A binder for this site on phosphohistidine phosphatase from Ruoffia must meet a chemically mixed surface, where acidic and basic side chains lie among tyrosines, a proline and exposed backbone groups. Covering the nonpolar patches sheds water favorably, but any polar group buried along the way needs a new partner. All structures and binding effects described here are computed, and none has been measured.

The target sequence is MELIFIRHAKAEERREGLVDIDRHLTDKGKEKYAKLLPELEEKLGPLKERNFVSWSSPANRAQETAALAADKLKLEEPRIHEFIYTGEIEKFLEALKTVQDDATLLVFGHEPTLSEWVYEFTGESRRMRKGSMVSMKVTQRDPLKATFNWQIRT

The starting binder, a 68-residue miniprotein, is QETEYEKALRRLRYLENIFREWKKDSPEDDDWTKMQERRIKRRLKRYRAEAEEARRSEGGGGRRRRRR

This is the structural model for those sequences.
Amino acid sequence: MELIFIRHAKAEERREGLVDIDRHLTDKGKEKYAKLLPELEEKLGPLKERNFVSWSSPANRAQETAALAADKLKLEEPRIHEFIYTGEIEKFLEALKTVQDDATLLVFGHEPTLSEWVYEFTGESRRMRKGSMVSMKVTQRDPLKATFNWQIRT
Amino acid sequence: QETEYEKALRRLRYLENIFREWKKDSPEDDDWTKMQERRIKRRLKRYRAEAEEARRSEGGGGRRRRRR
């Protein structure tokens, strides 16, 4: 299984009356992130040889980031998981049991959660800027262990 | 070879560093930021307890430390 963590692109600033989960990507954030998608496609190689699974936080900014990737890579809509927003690793690990060994799993989420999970699985310190991506190869399911594969930085 | 105490301590230091850097970049005091702070603080407390338990277990007899 290949596990790819993607931090949502740049979102609008917080303001009074705007609930955090409802914040949208900025036009500039979408544009900057879209420039990274050709590199993601190159790292993936032939897309038709992959069994894609896509998971997203319920936050608008994560779902919109996932939609841009889905357009580029011809993915189905992501499954929404609350634990990606809340950062509950035990729930992530439980859900991961349903994912096949040959899957390429994309997870659209947030900092600090994504960096915490990368470290937990690989032992690698990988800071993730908005729109950046980290790939890991799962080597063991229980306990979950992975090796760092690559990172796309902004 | 890294001992269980050294692994626990390295993990604790890494989480402390993530929290410190994230707080520096996220000065807002909204509900989502507070939720993440509480979650990370609970993990820090757990990791400190695990590191202390590992230290105590490895400190009980010199035999185990010399093998690790």

The binder presents two helices and their connecting loop to the site. Each design is made from, and compared with, the best one so far, called the template. Residues belong to the binder unless assigned to the target.

For the design carrying I18L and W22F, predicted affinity improves. In the first helix, Leu18 keeps the contact with target Glu116 and trades target Ser115 for Pro112. Phe22 stays against that proline but leaves target Glu111. Leucine may fit the proline ring better, although neither edit is tested alone. This design becomes the template.

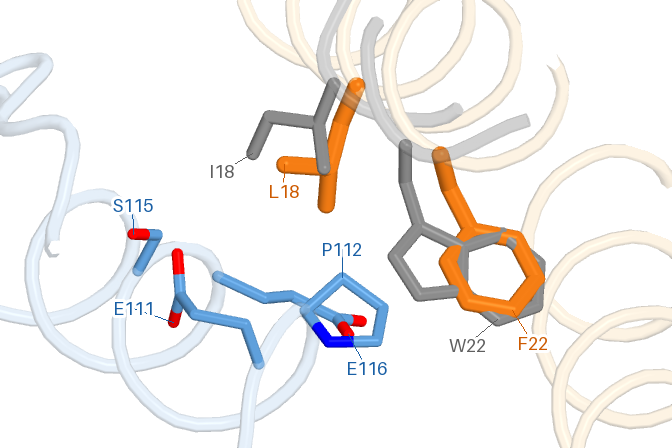
Edits I18L and W22F near target Glu111, Pro112, Ser115 and Glu116, with old side chains gray, new ones orange and target residues blue. Only one of the repeated predictions is pictured each time, with dashes for its possible hydrogen bonds; the text follows the consensus of the predictions, so the two can differ.

Swap in Y14H and F22W, and the modelled binder ends up stronger. His14, in the first helix, lies against target Tyr119 and Ser125 as tyrosine did, but hydrogen-bonds to Ser125 instead of the target's Ser115 backbone. The restored Trp22 regains target Glu111 and bonds to its backbone, which phenylalanine, lacking a ring NH, cannot do. Either bond could contribute, and both edits enter the template.

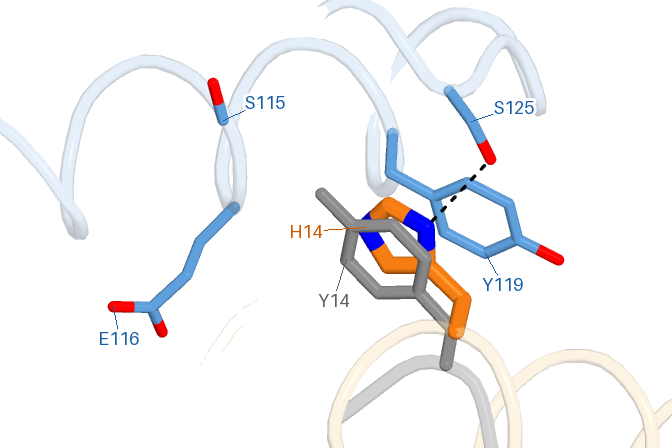
Edit Y14H among target Ser115, Glu116, Tyr119 and Ser125.

Relative to the template, N17F with R39Q makes a far poorer predicted binder. Arg39, in the second helix, rests on target Gly87, hydrogen-bonds to the target's Thr86 backbone and Thr113, and pairs with target Glu116. The shorter, neutral glutamine only grazes target Thr86 and Glu88. Phe17 merely brushes target Ser125 from a previously uninvolved position, so the lost arginine network is the likelier cause.

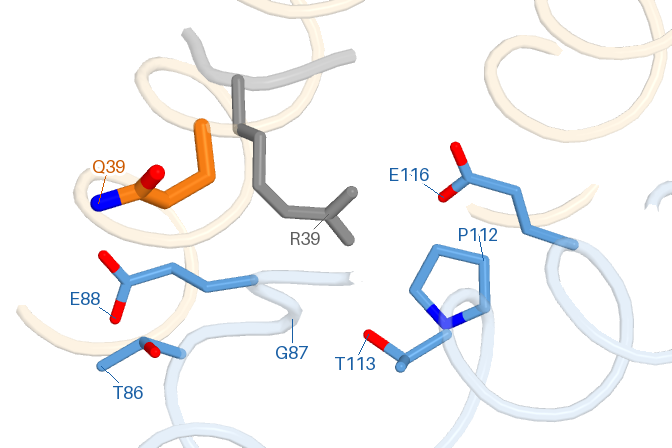
Edit R39Q near target Thr86, Gly87, Glu88, Thr113 and Glu116.

With L18Y and E21D, the design is predicted to bind much less strongly than the template. Tyr18 keeps leucine's contacts and adds a hydrogen bond to the target's Pro112 backbone, but its bulk may disturb Trp22, which no longer lies against target Glu111. Nearby in the first helix, Asp21 is one carbon shorter than glutamate and loses the salt bridge to target Arg127.

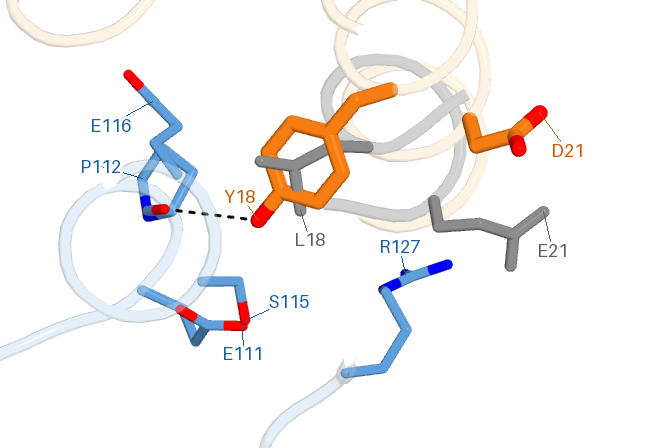
Edits L18Y and E21D near target Glu111, Pro112, Ser115, Glu116 and Arg127.

The computation for W22M with R39S gives far weaker binding. No reliable placement of the binder emerges, so new contacts cannot be read. The edits remove the indole from one helix and the guanidinium from the other, plausibly loosening both at once.

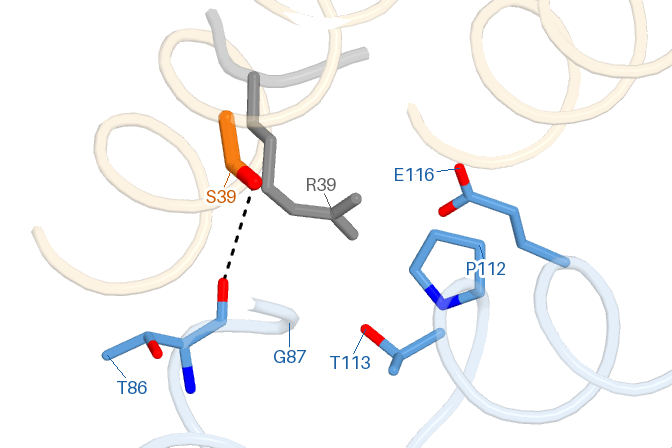
Edit R39S with target Thr86, Gly87, Pro112, Thr113 and Glu116.

Given R39A and R43Y, the design is expected to fall far short of the template. Ala39 makes no lasting contact, and Tyr43, one turn along, only skims target Gly87 where arginine paired with target Glu116 and Glu120. His14 and Tyr47 gain hydrogen bonds to target Glu116, but these apparently cannot replace positive charge beside an acidic patch.

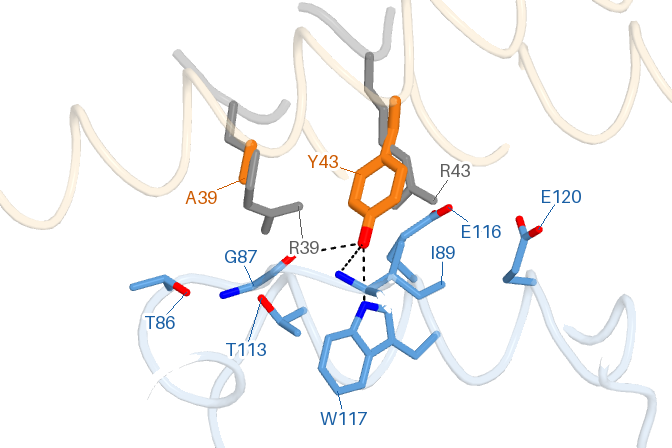
Edits R39A and R43Y near target Thr86, Gly87, Thr113, Glu116 and Glu120.

For Q36F with R39K, predicted affinity declines sharply, and the binder's position is uncertain. In the template, Gln36 of the second helix hydrogen-bonds to the target backbone at Tyr85 and Thr86, which a phenyl ring cannot do. Lysine preserves charge without arginine's broad array of donors. Either that deficit or the ring's bulk could be responsible.

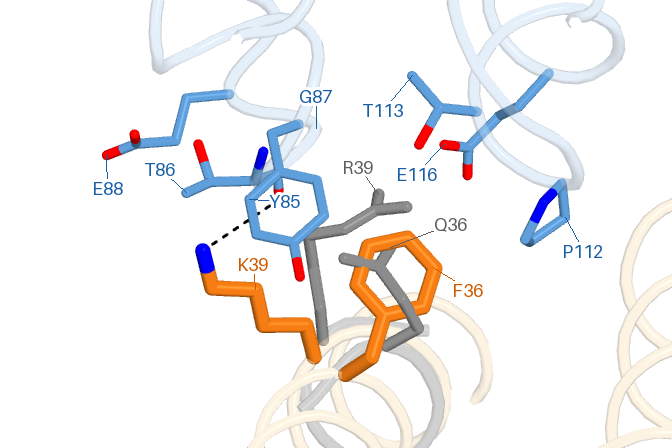
Edits Q36F and R39K near target Tyr85, Thr86, Gly87, Thr113 and Glu116.

Introduce R11K, D30K and I40K, and the binder is predicted to be weaker. In the loop, Asp30 formed a salt bridge with target Arg14, whereas Lys30 confronts it with a like charge. Lys40, in the second helix, gives up isoleucine's packing against target Pro112 and Glu116. Lys11, in the first, exchanges contact with target Tyr119 for a salt bridge to target Glu120, seemingly too little compensation.

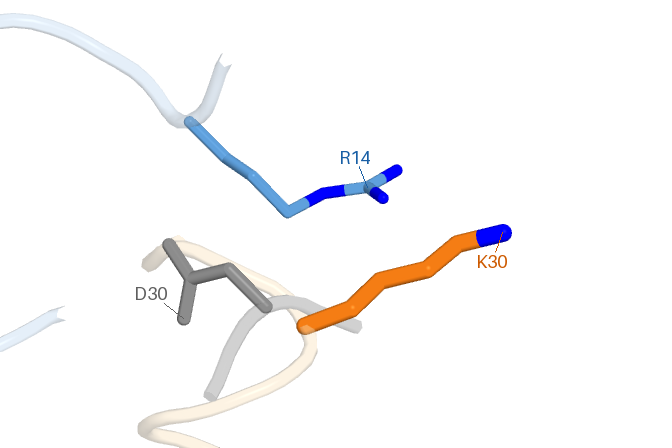
Edit D30K beside target Arg14, with the old binder laid onto the new pose.

Against the template, R10M and L15V make a much poorer binder in the model. Both lie in the first helix. Met10 cannot keep arginine's hydrogen bond to target Tyr119, and the shorter Val15 no longer reaches target Glu116. Valine's low helix propensity may add to the cost.

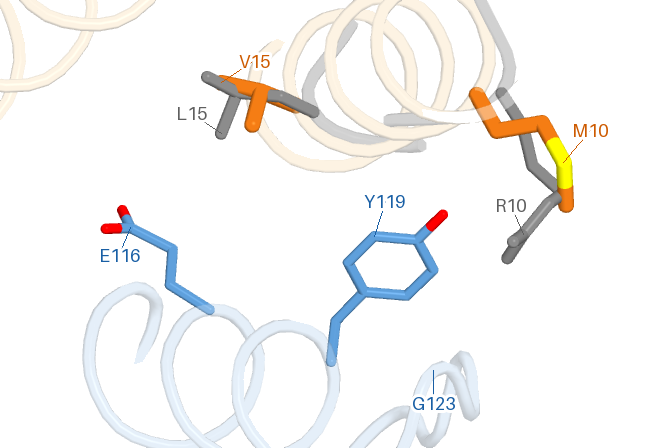
Edits R10M and L15V near target Glu116, Tyr119 and Gly123.

The design with E28A and R39Y is computed to bind less strongly than the template. Ala28 removes a loop salt bridge to target Arg14, along with an unfavorable approach to target Glu13. Tyr39 loses arginine's polar network but settles against target Thr86 and Glu88, which may explain why the decline is milder than in the preceding designs that replace Arg39.

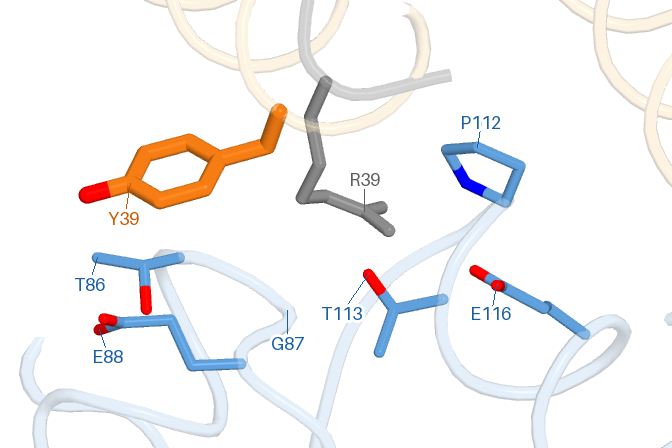
Edit R39Y near target Thr86, Gly87, Glu88, Thr113 and Glu116.

Calculation gives much weaker binding for M35A with I40R. In the second helix, Ala35 loses methionine's contact with target Thr86, while Trp32 and Gln36 lose bonds to the target's Tyr85 and Thr86 backbone, respectively. Arg40 retains isoleucine's packing and adds polar links to target Thr113 and Glu116. These are already partners of Arg39, so the extra arginine may compete more than it helps.

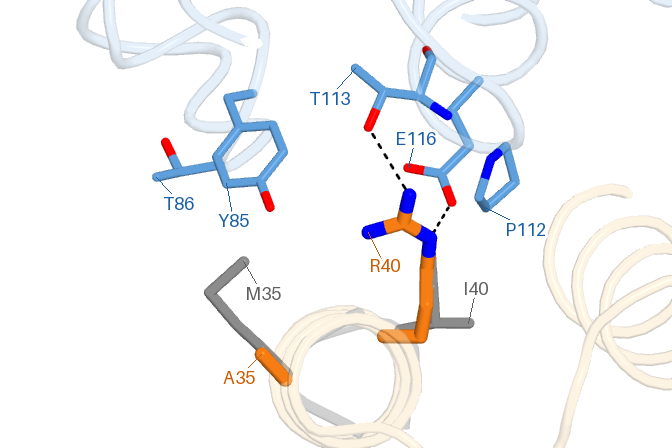
Edits M35A and I40R near target Tyr85, Thr86, Pro112, Thr113 and Glu116.

Given W32Y and I40L, the design is expected to roughly equal the template, which is retained. At the start of the second helix, Tyr32 preserves tryptophan's packing on target Tyr85 and His110 and its bond to the Tyr85 backbone, losing target Asp20. Leu40 leaves target Glu116 but still covers target Pro112. Both substitutes seem to conserve the essential chemistry.

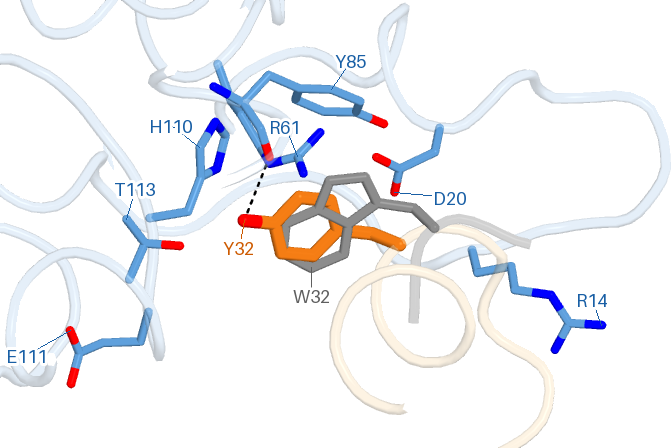
Edit W32Y near target Arg14, Asp20, Tyr85 and His110.

For P27D with Y47A, modelled affinity declines. Pro27 in the loop has no stable contact, and Asp27 only approaches target Arg14. Ala47, in the second helix, loses tyrosine's marginal touch on target Glu120. These contacts explain little, but Glu28 loses its salt bridge to target Arg14, suggesting that proline helps shape the loop.

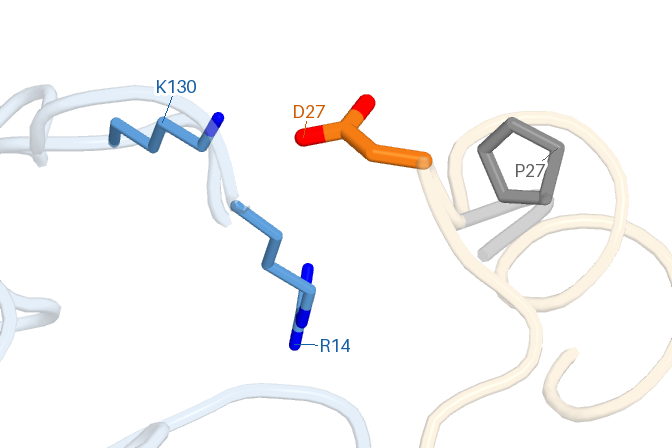
Edit P27D with target Arg14 and Lys130.

Substitute D30M, Q36G and R39M, and the predicted binder ends up far weaker. Met30 forfeits the salt bridge to target Arg14, Gly36 loses glutamine's bonds to the target backbone, and Met39 offers only packing against target Thr86. The binder shifts on the target, perhaps because several polar anchors vanish together and glycine loosens the helix.

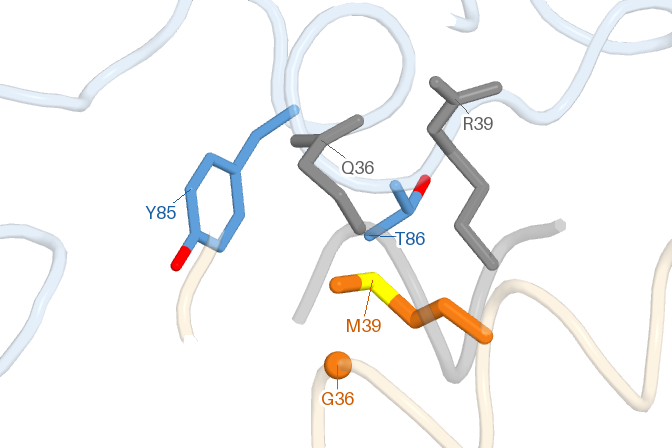
Edits Q36G and R39M near target Tyr85 and Thr86, with the old binder laid onto the new pose.

Compared with the template, R11Y, H14T and W22R make a far poorer predicted binder, with no dependable bound arrangement. All three alter the first helix, replacing both the residues that flank target Tyr119 and the indole against target Pro112. Their separate costs cannot be resolved.

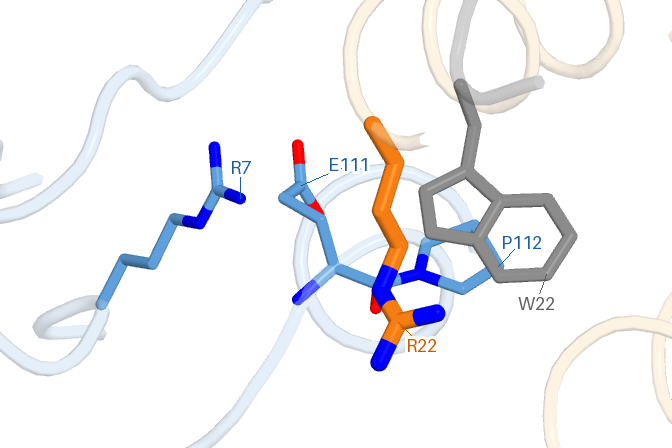
Edit W22R near target Arg7, Glu111 and Pro112, with the variant laid onto the earlier design's pose.

With D29Q, Q36I and Y47F, the design is predicted to bind more strongly than the template. Ile36 exchanges glutamine's bonds to the target backbone for packing on target Pro112, while Arg39 gains a bond to the target's Gly87 backbone and Arg11 a salt bridge to target Glu120. Neither Gln29 in the loop nor Phe47 holds a contact. Nonpolar cover of the proline is a plausible, though not isolated, source of the gain, and all three edits are kept.

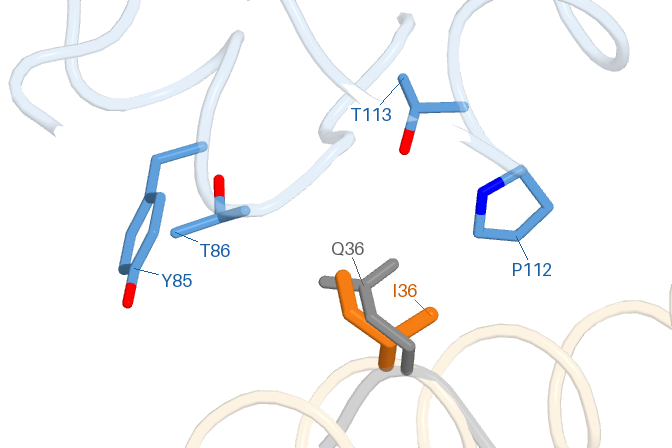
Edit Q36I among target Tyr85, Thr86, Pro112 and Thr113.

This design is the best overall, with a confidently modelled interface and far better predicted binding than the start. It carries Y14H, I18L, D29Q, Q36I and Y47F, and its sequence is QETEYEKALRRLRHLENLFREWKKDSPEQDDWTKMIERRIKRRLKRFRAEAEEARRSEGGGGRRRRRR

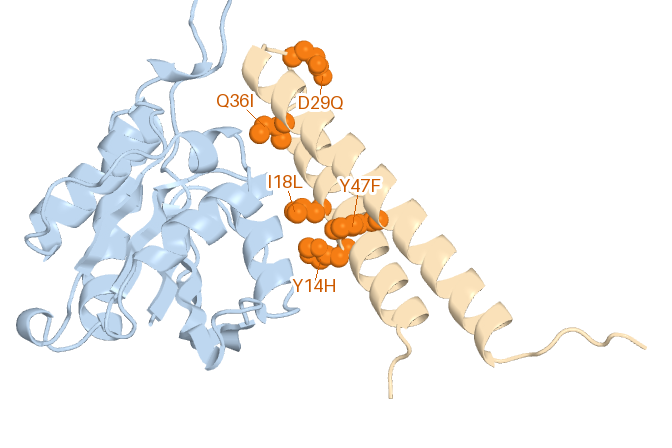
The final complex, with the target pale blue, the binder pale orange and side chains that differ from the start as orange spheres.

The predictions favor a nonpolar collar around target Pro112, formed by Leu18, Trp22, Ile36 and isoleucine or leucine at binder position 40. Beside it they favor Arg39, linking the target's Thr86 and Gly87 backbone to Thr113 and Glu116, with Arg43 facing the target's glutamates. Every design replacing Arg39 fares worse, though each carries other edits too. Along the first helix, Arg10, Arg11 and His14 engage target Tyr119, and Leu15 covers target Glu116. Elsewhere, the preferred pattern is Asp30 opposite target Arg14, a hydrogen-bonding aromatic at binder position 32, and Met35 against target Thr86. The predictions argue against positive charge facing target Arg14, charged or additional bulky side chains within the collar, and truncations that leave these patches uncovered.